# Fitting a minibinder to the loops of a C2 domain

The target is a C2 domain-containing protein from Pentapetalae: MAGGVLEVTLVEAQGLKNMDFFVKMNTYVVIQYGNQKHTSNVAKGSGTKPIWNEKFTFNVEYPGGEDHKYMLWFRIMDTQKLLDHDVVVGESKVYVKDVIALGTERGKAELRSAKHRVVLQDKTYAGEISVALTFTLNS

The starting design is a helical minibinder of 72 residues: GFFEMNYDVLDYLEKHDKERAEVLRNFIIRLEKKMEGMSPEEQEKLQKKVRKAYEKRMPKYIEEARKEKGLQ

Structure prediction before any mutation:
């Protein structure tokens, strides 16, 4: 069993469904890996094409056991100040076993920014989120 | 009144912009649900905020909805 750090670069999204009637959306992303969670800053007034350009780190063990999912879960949220209630814009699940496995073998592995599908609760396509990944094996 | 304004705008959008109509319909549902938990004073305060949002950011929707109902 080996440990390492998965760095997630949350770049941007595009093609999101507009959930706010009166103003452009103010979106942020909740990123989860197992029991680890991070929340991005709000991309104020960016509407359906927010840009965050933020980095987050997660502690990773590999192999993680039979039931381990190796999944980053992105939930895109819109802050709706008029009703003081955040709404879910969409989600994306990104499986990271391959980058972790390669980085464990080589000490480090990188995946350049790539688009991942954002879906609504009913799985309807709702845009894309751009994410880059870097796994670095602990020394 | 207040809800009549919301539904007048919704009726207009159902005919002219179904995507925007869906967003407004969902807003109205959330608004009604939130107001069920409020005192009358809190409801009036929220209603003023929503009316201001229409007037400030969406005055053309109010105007167009009134024209379709013949209110000018």
């Amino acid at each position: 069993m080996a440990g390492g750090v998965l760095e997630v670069t949350l770049v941007e999204a595009q093609g999101l469904k507009n959930m706010d009637f009166f103003v452009k959306m103010n979106t942020y992303v909740v990123i989860q890996y197992g029991n680890q969670k991070h929340t991005s800053n709000v991309a104020k007034g960016s509407g359906t094409k927010p840009i965050w350009n933020e980095k987050f780190t997660f502690n990773v063990e590999y192999p993680g056991g039979e039931d381990h999912k190796y999944m980053l879960w992105f939930r895109i949220m819109d802050t709706q100040k008029l009703l003081d209630h955040d709404v879910v814009v969409g989600e994306s699940k990104v499986y990271v076993k391959d980058v972790i496995a390669l980085g464990t073998e080589r000490g480090k592995a990188e995946l350049r920014s790539a688009k991942h599908r954002v879906v609504l609760q009913d799985k309807t396509y709702a845009g894309e989120i751009s994410v880059a990944l870097t796994f670095t094996l602990n020394s | 009144g207040f809800f009549e304004m919301n539904y007048d705008v919704l009726d207009y959008l159902e005919k002219h912009d179904k995507e925007r109509a869906e967003v407004l319909r969902n807003f109205i549902i959330r608004l009604e649900k939130k107001m069920e938990g409020m005192s009358p004073e809190e409801q009036e305060k929220l209603q003023k905020k929503v009316r201001k949002a229409y007037e400030k950011r969406m005055p053309k929707y109010i105007e167009e909805a009134r024209k379709e109902k013949g209110l000018q």

The site has two main parts. One target loop presents Phe21 and Phe22, which the binder's helices surround. A second presents Leu82 and Leu83, with Gln80 and Val87 on the flanking strands.

Every structure and outcome here comes from computation, and no affinity has been measured. Each mutant is built on and compared with the reference, the best design so far, which at first is the starting design.

## The helices around target Phe21 and Phe22

What does Lys49Leu do in the binder's third helix?

Result: It is predicted to be neutral and is not kept. Lysine and leucine both only graze target Leu82, so the added hydrophobicity probably has little to work with. Contacts from binder Val23 to target Met19 and binder Tyr61 to target Phe21 disappear at no evident cost.

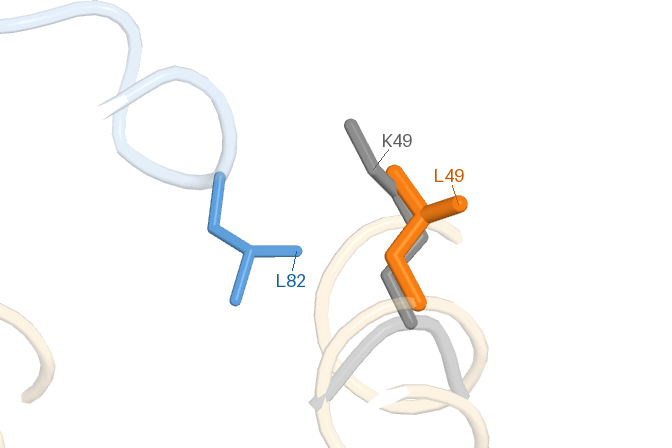
Lys49Leu beside target Leu82, with the old side chain in gray, the new one in orange and the target in blue. The close-ups each come from a single predicted structure, whose polar contacts are dashed; the text goes by what most predictions agree on, which may be fewer bonds.

How does Leu24Tyr fare in helix 2?

Result: The mutant scores below the reference. Leucine rests against target Phe21, whereas the tyrosine version cannot be placed reliably on the target. A larger ring with a polar tip may fit this space poorly.

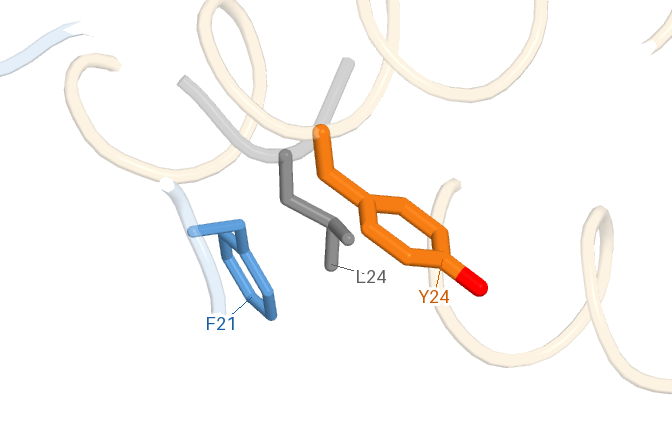
Leu24Tyr next to target Phe21.

What happens with Val9Trp + Ala53Tyr + Arg57Ile?

Result: Predicted binding is much weaker. In the reference, binder Val9 brushes target Phe21, while binder Ala53 and Arg57 lie against target Phe22. The mutant has no dependable bound arrangement. Crowding by two new large rings is plausible, but no single substitution can be blamed.

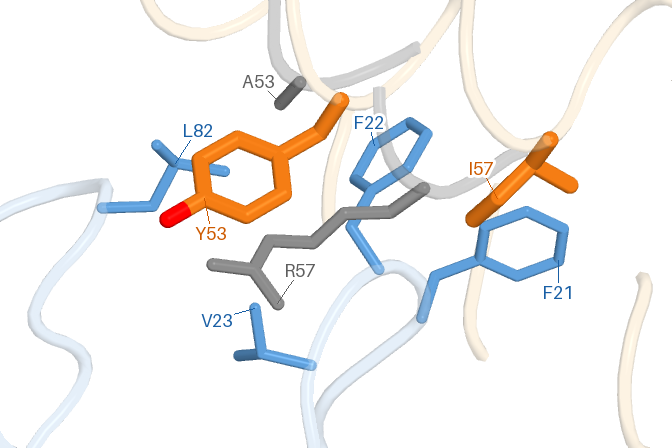
Ala53Tyr and Arg57Ile with target Phe21, Phe22, Val23 and Leu82.

What is the effect of Tyr54Met in helix 3?

Result: It is predicted to be deleterious. Tyrosine sits against target Phe22, and methionine reaches both Phe21 and Phe22. Touching more residues need not mean a better fit, and a flexible chain may support Phe22 less well than a broad, rigid ring.

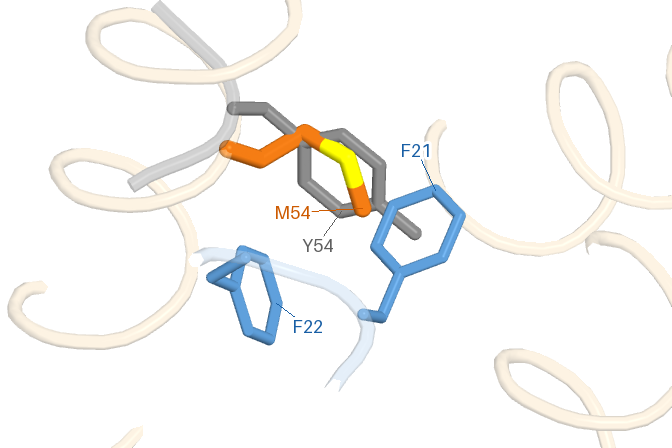
Tyr54Met alongside target Phe21 and Phe22.

What about Met58Ala, in the loop after helix 3?

Result: This mutant scores above the reference and replaces it. Methionine contacts target Phe21 and Phe22, while alanine hardly reaches Phe21. The contacts alone do not explain the gain, though a smaller residue may let the two rings settle more comfortably.

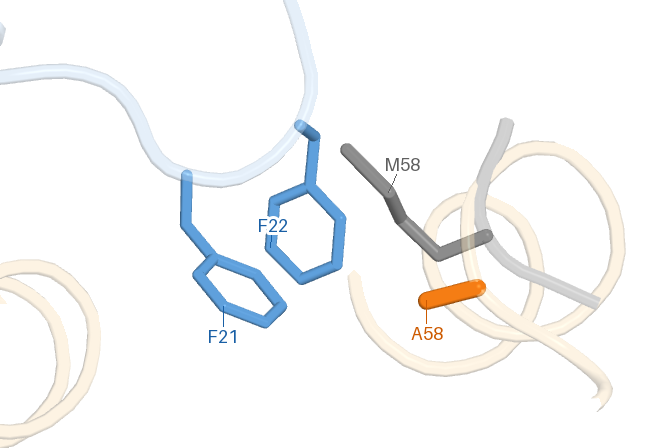
Met58Ala near target Phe21 and Phe22.

With Ala58 in place, what does Tyr54Ala do?

Result: It is predicted to be severely damaging. Alanine still touches target Phe22, and binder Leu24 and Val50 now meet that ring too, while binder Ala53 gains target Leu82. However, binder Arg20 and Arg30 lose their hydrogen bonds to the target's Phe21 backbone and Gln80, respectively, and binder Leu46 leaves target Leu83. This suggests that the tyrosine helps align the wider interface.

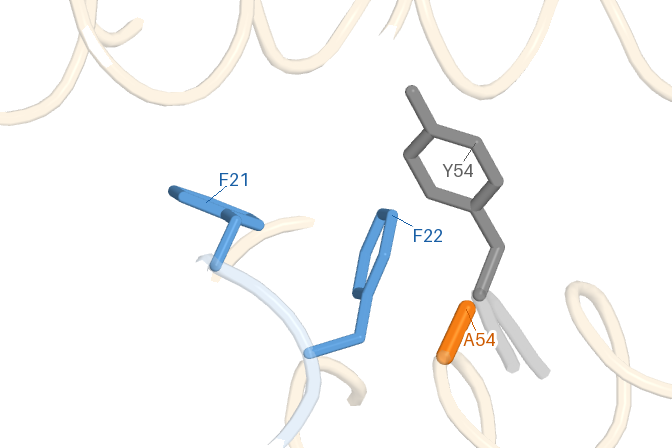
Tyr54Ala with target Phe21 and Phe22.

## Along the target loop from Met19 to Val23

How does Arg20His in helix 2 compare?

Result: It scores level with the reference, so arginine stays. Histidine keeps the packing against target Phe21 but gives up the hydrogen bond to its backbone. That bond appears to be dispensable.

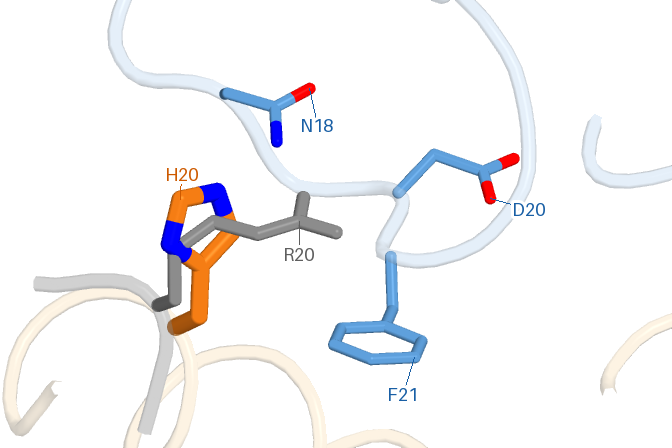
Arg20His beside target Asn18, Asp20 and Phe21.

What comes of Gly1Asp + Val23Leu + Ile28Leu?

Result: The combination is predicted to be tolerated, with no gain to carry forward. Binder positions 1 and 28 make no lasting contact with the target before or after. At binder position 23, leucine keeps target Phe21 and exchanges Asp20 for Met19, apparently an even trade.

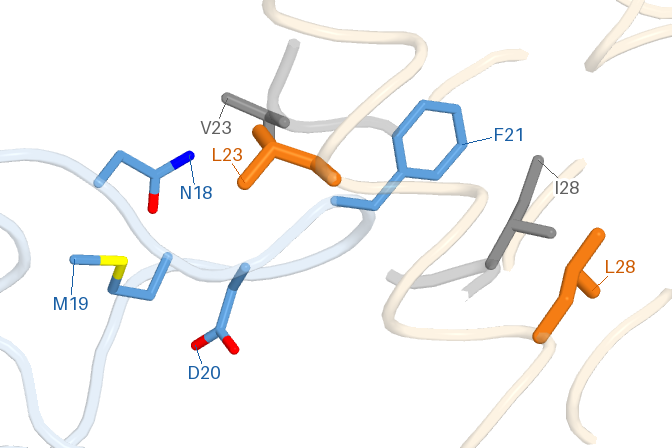
Val23Leu and Ile28Leu with target Asn18, Met19, Asp20 and Phe21.

What does Arg57His change in helix 3?

Result: Predicted binding is stronger, and His57 joins Ala58 in the reference. Arginine contacts target Phe22, while histidine contacts both Phe22 and the target's Val23. A compact, largely uncharged ring may suit this hydrophobic patch better than a long, charged side chain.

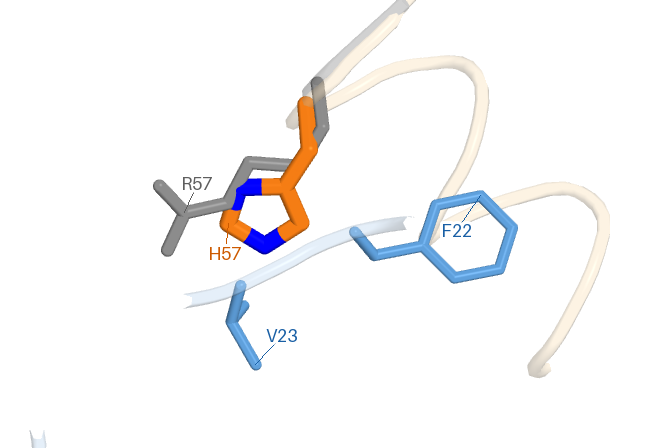
Arg57His next to target Phe22 and Val23.

## Between target Phe22 and the leucine pair

How does Leu24Trp + Phe27Leu + Lys49Leu turn out?

Result: The mutant scores far below the reference. Binder Leu24 normally meets target Phe21, and binder Phe27 bridges target Phe22, Leu82 and Leu83. After the change, the binder's placement is uncertain. Since Lys49Leu is neutral on the starting design, suspicion falls on extra bulk at 24 or the missing ring at 27.

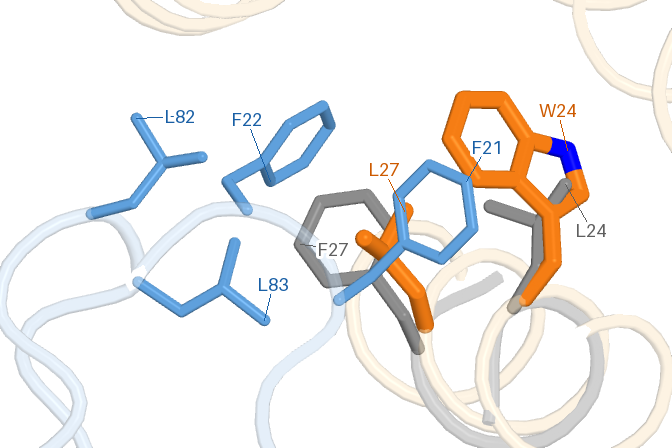
Phe27Leu and Leu24Trp, overlaid on the earlier design's pose, with target Phe21, Phe22, Leu82 and Leu83.

What does Ala53Trp do on its own?

Result: This is expected to be a much weaker binder. Alanine lies against target Phe22, and tryptophan leaves no trustworthy model of the complex. Where a methyl group already reaches the target, a double ring probably has no room, which also fits the earlier mutant containing Ala53Tyr.

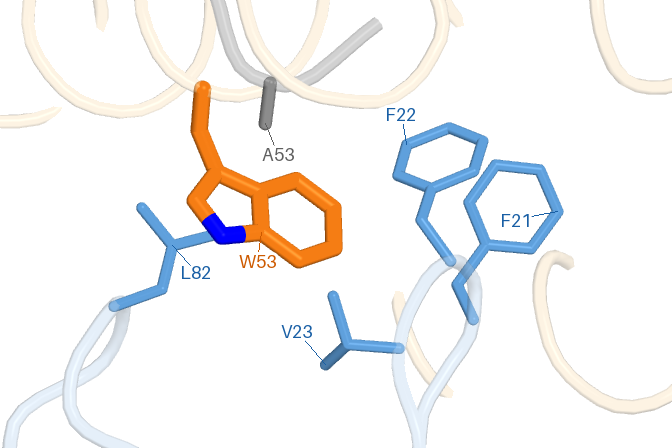
Ala53Trp among target Phe21, Phe22, Val23 and Leu82.

Where does Val23Phe + Phe27Tyr + Lys49Leu land?

Result: The set is predicted to be strongly deleterious. Binder Val23 touches target Asp20 and Phe21 in the reference, but the mutant's contacts cannot be assigned with confidence. Bulk at binder position 23 could be responsible, as could a hydroxyl at 27, facing hydrophobic residues. The two are not tested separately.

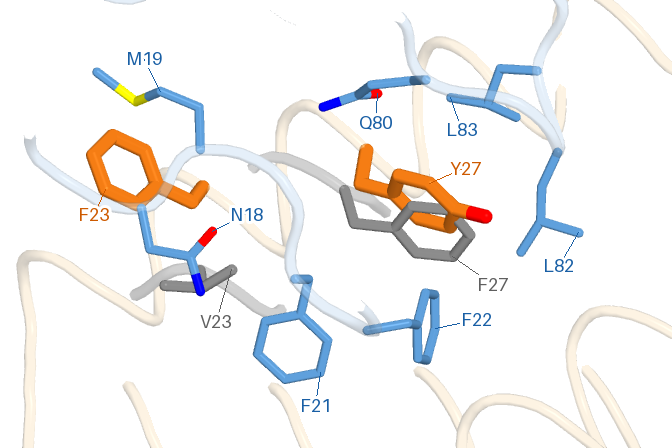
Val23Phe and Phe27Tyr with target residues including Met19, Phe21, Phe22, Leu82 and Leu83.

And Val23Leu + Ala53Glu + Tyr54Phe?

Result: Predicted binding is weaker. Binder Leu23 again trades target Asp20 for Met19. Binder Glu53 and Phe54 keep target Phe22 and add Leu82 and Phe21, respectively, while binder Arg30 gains target His85. Placing a charge between hydrophobic residues may outweigh these additions, although losing the tyrosine hydroxyl could also matter.

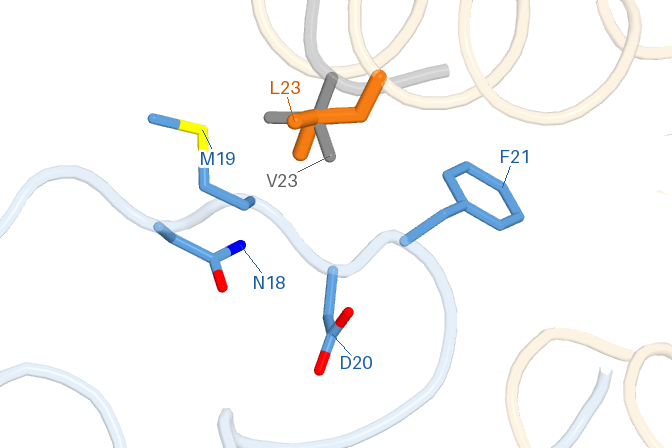
Val23Leu beside target Asn18, Met19, Asp20 and Phe21.

## The phenylalanine pocket and its outskirts

What is the effect of Phe3Trp in helix 1?

Result: Predicted binding is essentially unchanged, and Phe3 stays. Neither ring makes a persistent contact with the target, which probably explains why size matters little here.

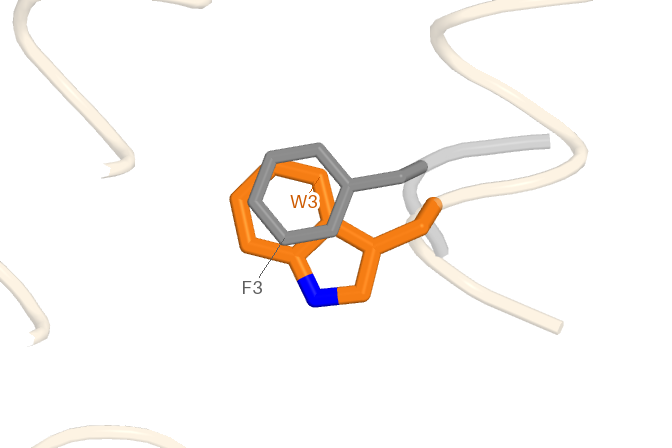
Phe3Trp, with no target residue near enough to show.

How does Leu24Met + Tyr54Asn + His57Trp fare?

Result: It is predicted to be highly damaging. In the reference, these binder positions together hold target Phe21, Phe22 and Val23, and no convincing complex emerges once they change. Losing the ring at 54 fits the earlier results there, but either other substitution could contribute.

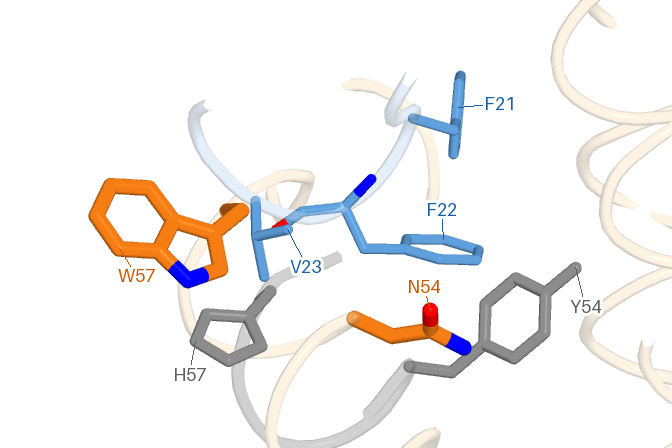
His57Trp and Tyr54Asn with target Phe21, Phe22 and Val23.

What does Ile62Leu do in helix 4?

Result: The swap is predicted to be neutral, leaving the reference as it is. Neither isomer steadily engages the target. Elsewhere, a salt bridge between binder Glu22 and target Lys17 is lost, hinting that this pairing adds little.

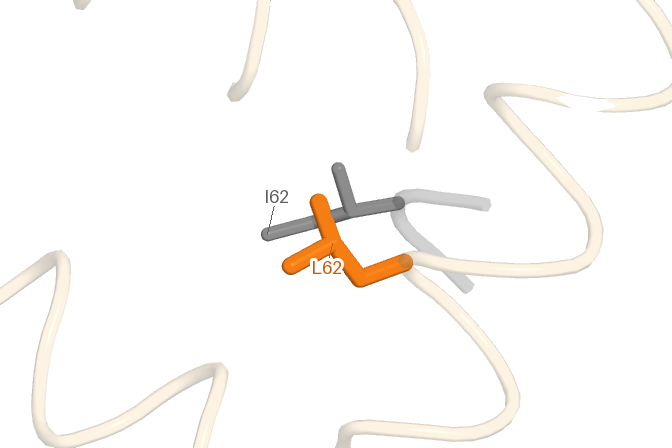
Ile62Leu, with no target residue within drawing range.

What about the neighboring Tyr61Phe?

Result: It scores about the same as the reference and is not adopted. Both rings lean on target Phe21, so the hydroxyl seems unimportant.

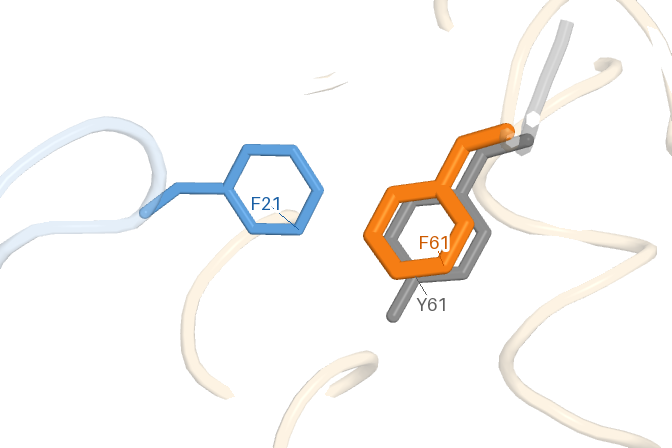
Tyr61Phe beside target Phe21.

What happens with Met38Leu + Tyr61Asp + Ile62Leu?

Result: The trio is predicted to be beneficial, and all three enter the reference. Binder positions 38, in a loop, and 62 still have no steady target contact. Aspartate at 61 only skims target Phe21, which now rests against binder Ala58. Binder Arg20 loses its hydrogen bond to the target's Phe21 backbone, and binder Leu31 parts from target Leu83. These contacts do not readily explain the gain, and no one substitution can take the credit.

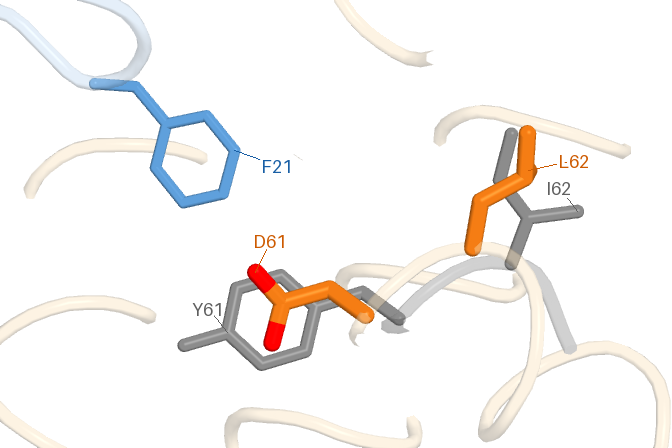
Tyr61Asp and Ile62Leu with target Phe21.

## The whole interface

The best design carries Met38Leu + Arg57His + Met58Ala + Tyr61Asp + Ile62Leu. It scores far above the starting design, and its interface is predicted with confidence.

Its sequence is: GFFEMNYDVLDYLEKHDKERAEVLRNFIIRLEKKMEGLSPEEQEKLQKKVRKAYEKHAPKDLEEARKEKGLQ

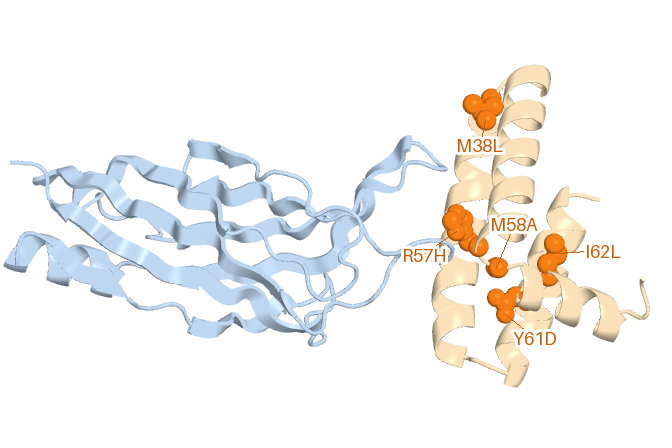
The final complex, with the target in pale blue, the binder in pale orange and side chains that differ from the start as orange spheres.

The predictions favor a close, mostly hydrophobic fit around the target's two phenylalanines. Binder Leu13, Arg20, Val23, Leu24 and Ala58 surround target Phe21, while binder Phe27, Ala53, Tyr54 and His57 enclose target Phe22. The preferred pattern is leucine at 24, small residues at 53 and 58, tyrosine at 54 and a compact histidine ring at 57.

Binder Phe27 also reaches target Leu82 and Leu83, supported by binder Val50 and Leu46. Hydrogen bonds run from binder Arg30 to target Gln80 and from binder Lys34 to the target's Leu83 backbone, though no substitution tests these directly. Binder positions 3, 20, 49, 61 and 62 tolerate the single changes tried.

The predictions argue against large aromatics at binder positions 24 and 53, and against removing the ring at 54. Altering Phe27 or putting a charge at 53 also looks risky, though that evidence comes only from combined substitutions. Overall, they favor side chains sized to the space around target Phe21 and Phe22 over those that simply touch more of the target.